Designing a minibinder for a Biomphalaria CS domain-containing protein

Target sequence, possibly one domain of the protein: MSDTIEPVYALSEPKNKLGYVKIKVHLKGLEVSSIENAFSKAKAKNADVKITFGDSNFDLTVSPHLEDKKMNGVHYSLVIVKLPYEIDPNKSHFQVKNDWVRVFLKKKDVSISWEYEIRTGQIASTG

Starting binder, 64 residues: DEEREARELLNLLRIFRRMGEKYIVFKIRRRRNEEKAEEILKRNGFEYSLDKDGRLYARLREKR

Predicted structure:
Amino acid sequence: MSDTIEPVYALSEPKNKLGYVKIKVHLKGLEVSSIENAFSKAKAKNADVKITFGDSNFDLTVSPHLEDKKMNGVHYSLVIVKLPYEIDPNKSHFQVKNDWVRVFLKKKDVSISWEYEIRTGQIASTG
Amino acid sequence: DEEREARELLNLLRIFRRMGEKYIVFKIRRRRNEEKAEEILKRNGFEYSLDKDGRLYARLREKR
């Protein structure tokens, strides 16, 4: 019944995490577990967050749990089928925060800046 | 619903701007909302372009 929509997101090359491209994805109503600490990664409390990284692509899906009361049944899909440059899937990762998922793409060649492609809107294609 | 969608976009752009994010991407779900979304972007200091799939790429206008 619920429709799947593409979330709003922002792109940057963080100065405090060199060699990465950061994608900050807005997911209204997403709740993070309170169990995050130095030994345990925080997880989404009210939705299934799945991400798959390829050599030049990634696929993020967010599916609210049936009992969720905060996300209004909205499912999200963000599929980037072709990044402008390759990434290292094994070092790429994500973090869950309240209302946000932060995606970190590890550049395969850290000497290449993605600023032009980010500024000119050349990152993203969805189906 | 068009007014609600526009208000939500404005609120989110303000949140991103406060966080220091300059490059924002979103898809206009309904084509009749494009003119309204473009007006909101202009008023809030964003430049934008539209791709063939209806996606808006917004960037904060450079200040010196």

The binder's first strand pairs with the target strand at Y9 and L11. Its first helix covers target V8, A10, K24, H26 and W100, while its third strand reaches target E6, R119 and the tail beyond. Every structure and outcome here is computed, and none comes from a binding measurement. Each round alters the baseline, the best design so far.

Round 1. What does L12I/F26E do in the first helix and strand?

Prediction: Binding is greatly reduced. Binder L12 touches target V8 and H26, whereas isoleucine reaches only V8. E26 still meets target V8, but puts a charge against a nonpolar side chain. Either change could be responsible.

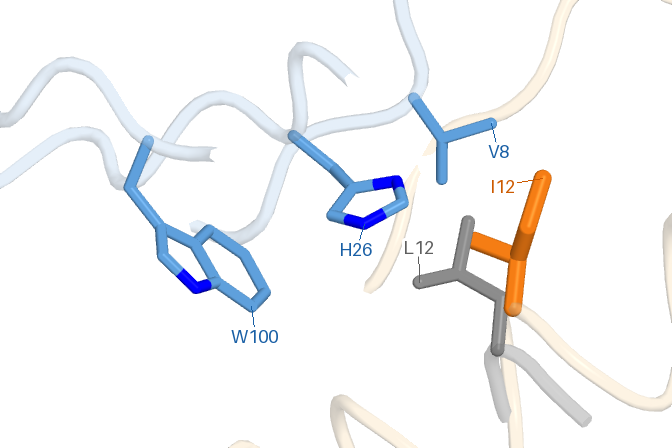
L12I near target V8, H26 and W100, with the old side chain gray, the new one orange and target residues blue. Here and below, any dashes link polar atoms that lie close in one sampled model; a bond that most other predictions lack is treated as absent in the text.

Round 2. How does I24K/D53Y/Y57R fare, across two strands and a loop?

Prediction: Affinity is far lower. In the baseline, binder I24 grazes target V8 to A10, D53 has no lasting contact, and Y57 rests on target G121. The variant cannot be placed reliably, so the cause stays open.

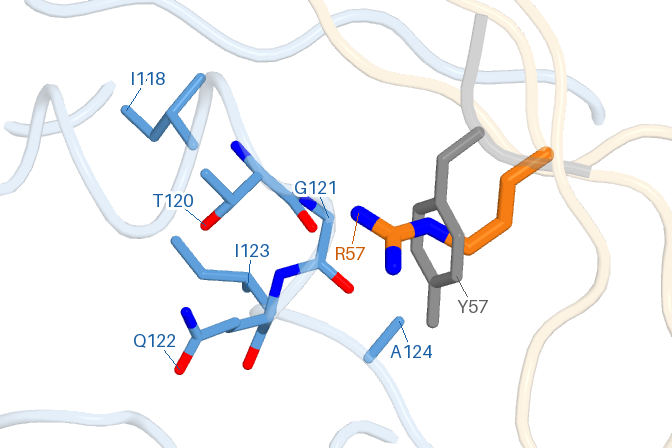
Y57R laid onto the baseline's pose, near target I118, G121 and A124.

Round 3. What follows from K27I in the first strand?

Prediction: This is a poorer binder. Isoleucine sits against target E6, which lysine only brushes, but the positive charge is gone. Attraction to that glutamate may matter more than closer contact.

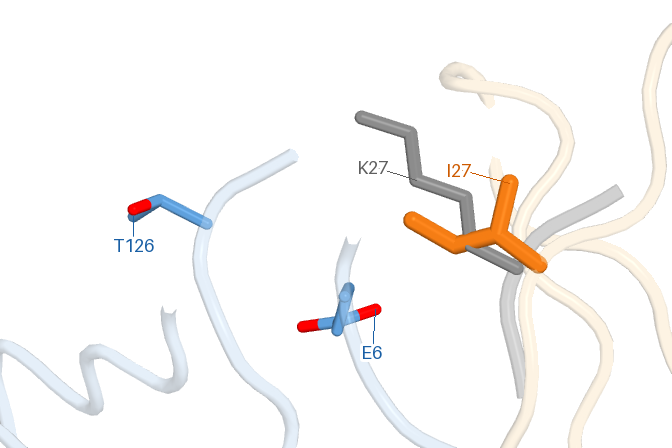
K27I beside target E6 and T126.

Round 4. What about F16W/R55W, in the first helix and third strand?

Prediction: Binding is much reduced, with no dependable placement. Binder F16 normally covers target V8, Y9, A10 and W100, and R55 forms a salt bridge with target E6. Crowding and the loss of that charge pair are both plausible causes.

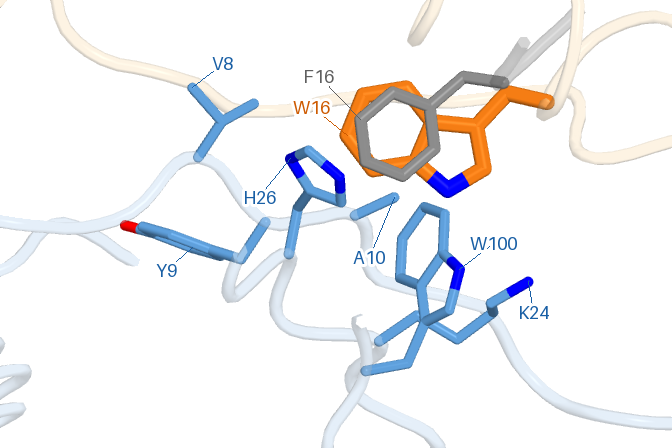
F16W among target V8, A10, H26 and W100.

Round 5. How does L12A/M19Q in the first helix compare?

Prediction: Affinity is higher, and this becomes the baseline. Alanine keeps contact with target V8 but leaves H26. Methionine lay against target K24 and W100; glutamine instead hydrogen-bonds to K24. A polar partner may suit that lysine, though the two changes are not tested apart.

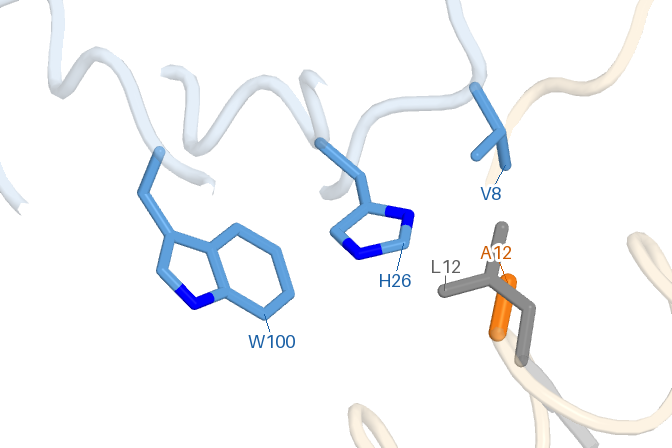
L12A near target V8, H26 and W100.

Round 6. What does I15Q do in the same helix?

Prediction: Binding is essentially unchanged, and the baseline stays. Glutamine lies against target W100 as isoleucine does, suggesting that this contact tolerates a polar side chain.

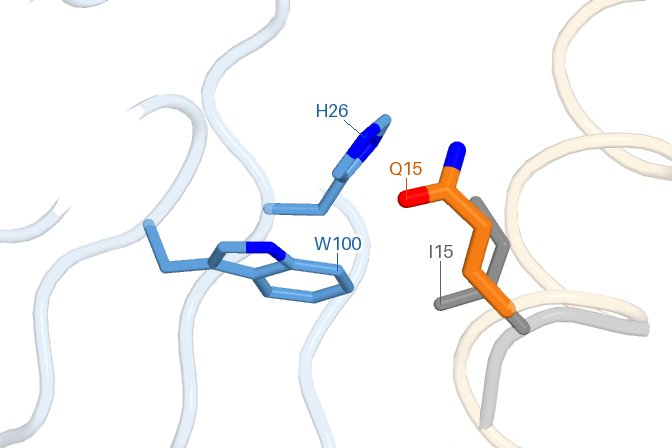
I15Q beside target H26 and W100.

Round 7. What happens with I24W in the first strand?

Prediction: Affinity is lower. Tryptophan settles on target A10, where isoleucine makes only glancing contact. Binder E21 gains a salt bridge to target K24, while F16 loses touch with that lysine. The large ring may disturb neighboring packing.

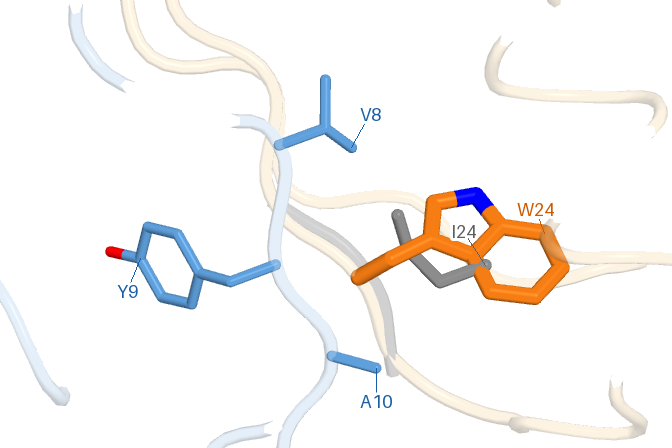
I24W alongside target V8, Y9 and A10.

Round 8. How does E21P/F26M/K27R fare, in the first strand and the preceding loop?

Prediction: The variant is a far poorer binder. The original residues touch target A10, V8 and E6, respectively, but the new complex is too uncertain to read. Proline restricts the backbone and might distort the approach to the strand, though no change is isolated.

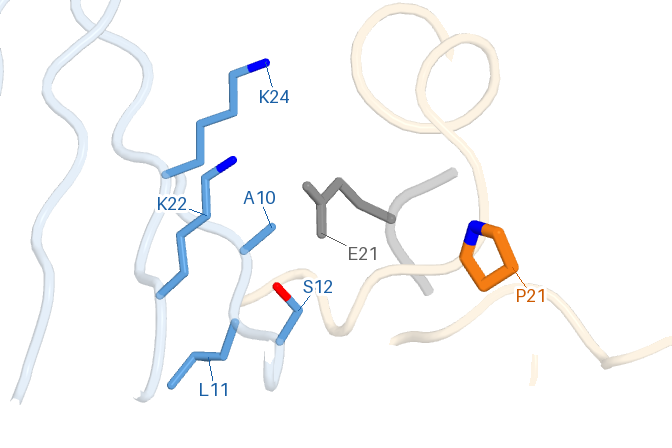
E21P near target A10, L11, S12 and K24.

Round 9. What comes of F16M/Y23H, in the first helix and strand?

Prediction: Binding is reduced. Methionine keeps the phenylalanine's contacts except target K24. Histidine preserves the backbone hydrogen bond to target L11 and contact with I118 and R119. Such similar contacts leave the decline largely unexplained.

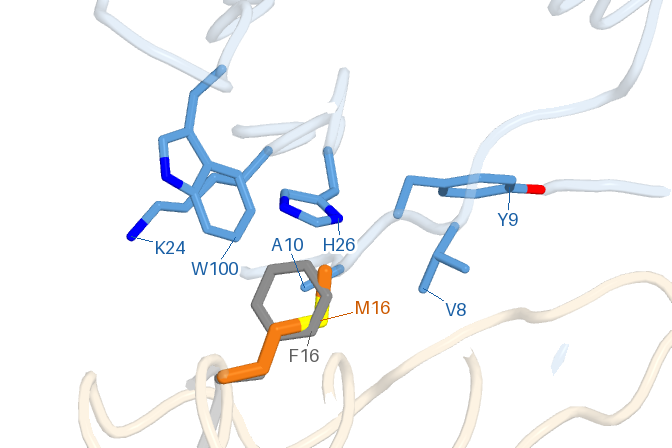
F16M among target V8, A10, K24 and W100.

Round 10. What does K27E do in the first strand?

Prediction: Affinity drops. Glutamate replaces lysine against target E6, bringing negative charges together. Binder Y57 and R59 gain hydrogen bonds to the target backbone, but these apparently do not offset the likely repulsion.

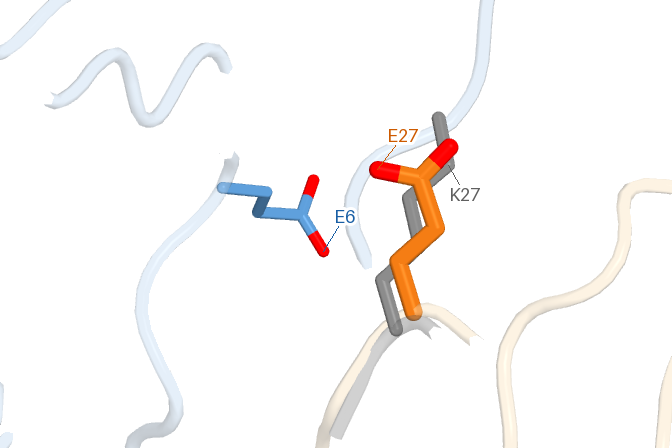
K27E beside target E6.

Round 11. How does F16L/N44L, one change in each helix, compare?

Prediction: This is a better binder and the new baseline. Leucine 16 keeps target A10 and W100 while giving up V8, Y9 and K24. Binder A12 now reaches target H26, and E8 forms a salt bridge with target K28. The smaller residue may let the helix settle differently. Position 44 has no persistent target contact but could contribute through the fold.

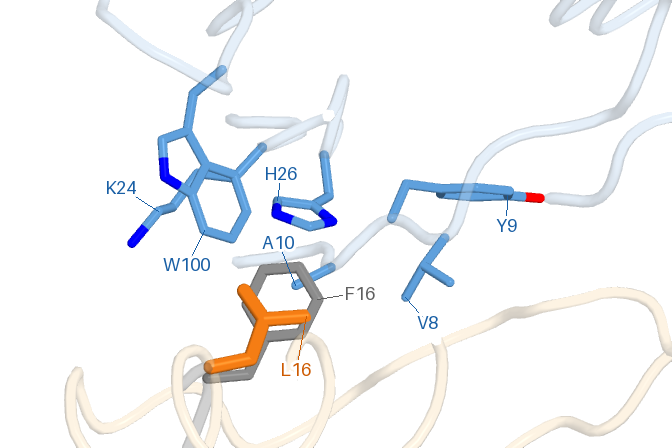
F16L among target V8, A10, K24 and W100.

Round 12. What follows from K27N in the first strand?

Prediction: Binding is sharply reduced. Lysine skims target E6 and G127; asparagine touches only E6, and binder R55 loses its hold on target S125. Like isoleucine and glutamate here, asparagine removes the positive charge, which suggests that the charge is useful.

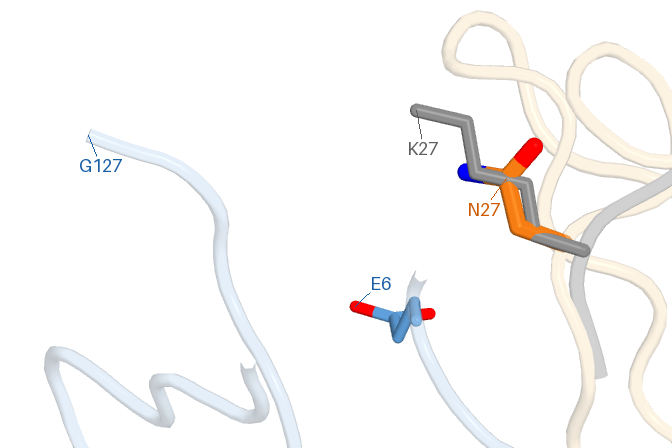
K27N near target E6 and G127.

Round 13. What does Y57H do in the third strand?

Prediction: Binding is improved, and the change is kept. Histidine stays on target G121 but leaves A124, and binder E8 loses its salt bridge to target K28. A smaller ring may fit this loop better, though the contacts do not explain the gain.

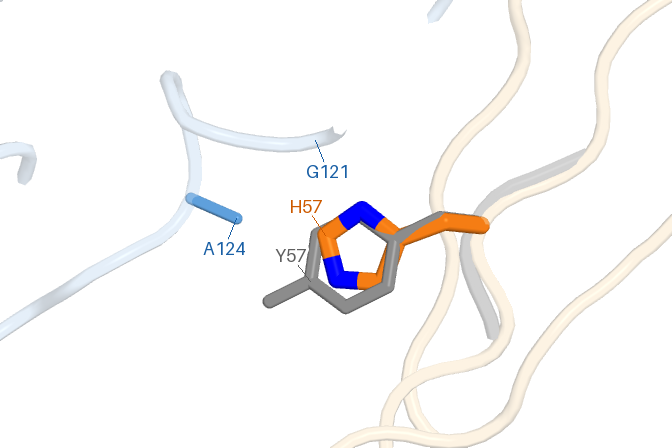
Y57H beside target G121 and A124.

Round 14. What about L9N/D53H, in the first helix and a loop?

Prediction: Affinity is about the same, so neither change is kept. Asparagine meets target V8 more fully than leucine does. Histidine touches target T126 and hydrogen-bonds to its backbone, where aspartate has no stable contact. The changes may cancel, or both may matter little.

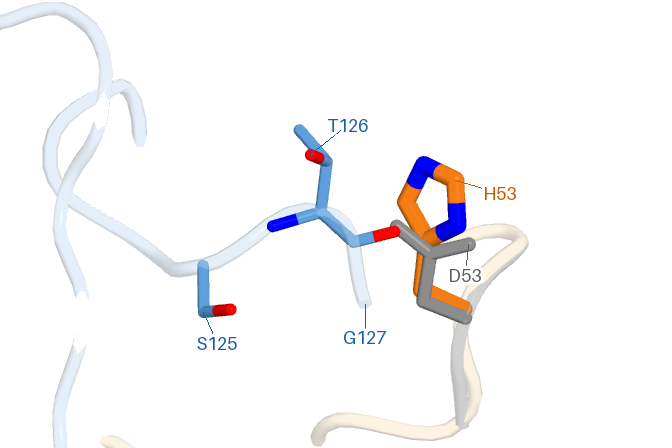
D53H near target S125, T126 and G127.

Round 15. How does E8Q/V25T fare, in the first helix and strand?

Prediction: The result is a poorer binder. Glutamine has less contact with target K28 than glutamate does. Threonine retains valine's backbone pairing with target Y9 but brings a hydroxyl to its packing surface. Binder Y23 also loses a hydrogen bond to target E115. Any of these could contribute.

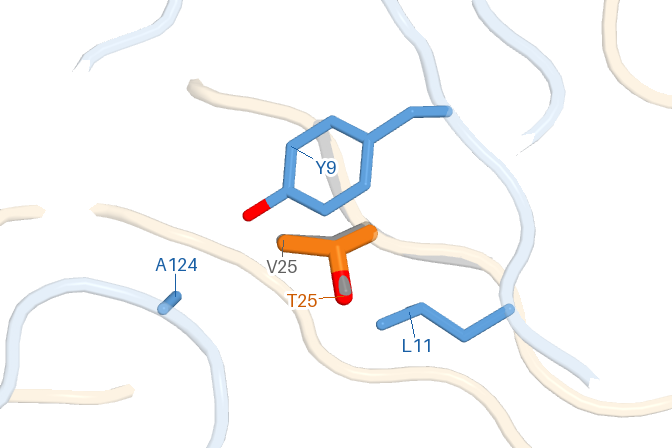
V25T near target Y9, L11 and A124.

Round 16. What does E8N/F26V/D53H do, across the first helix, first strand and a loop?

Prediction: Affinity is higher, and all three changes are kept. Asparagine maintains contact with target K28, and valine, which favors strands, with target V8. Histidine again bonds to the target T126 backbone, while binder K27 and R55 gain hydrogen bonds to target G127. Similar tail contacts bring no net gain in round 14, so they cannot take sole credit.

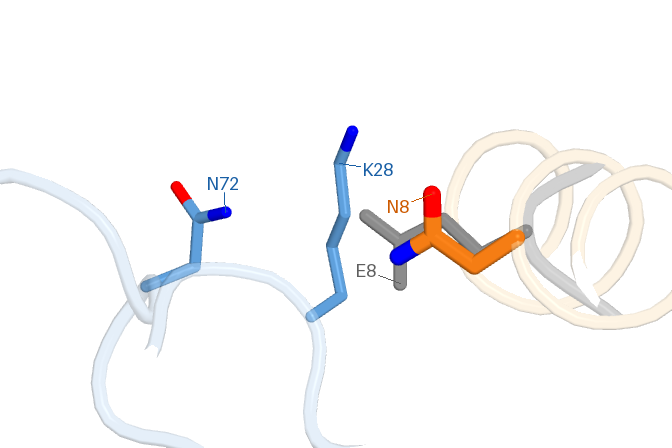
E8N near target K28 and N72.

This last design is the best overall. It carries E8N/L12A/F16L/M19Q/F26V/N44L/D53H/Y57H and is a far better predicted binder than the start, with a confidently modelled interface.

Final binder: DEEREARNLLNALRILRRQGEKYIVVKIRRRRNEEKAEEILKRLGFEYSLDKHGRLHARLREKR

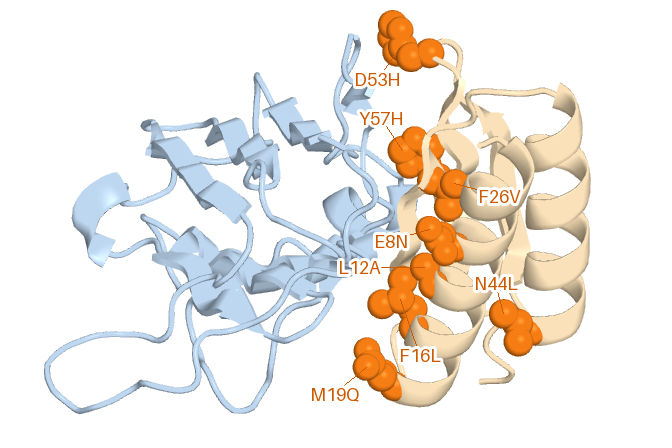
The final complex, with the target pale blue, the binder pale orange and side chains that differ from the start as orange spheres.

What does this target want? The predictions favor a strand that pairs with target L11 and Y9 through binder Y23 and V25, with the tyrosine also reaching target E115, I118 and R119. They favor modest nonpolar side chains, A12, L16 and V26, over target V8, A10, H26 and W100, and polar Q19 and E21 beside target K24, although these preferences rest on combined changes. Position 15 accepts isoleucine or glutamine.

Near target E6 and the tail, the predictions favor positive K27 and R55, with histidine at 57 and possibly at 53. The clearest things to avoid are replacing K27 with a neutral or acidic residue and putting tryptophan at 24. Tryptophan at 16 or 55, proline at 21 and glutamate at 26 are also suspect, but each appears only alongside other changes.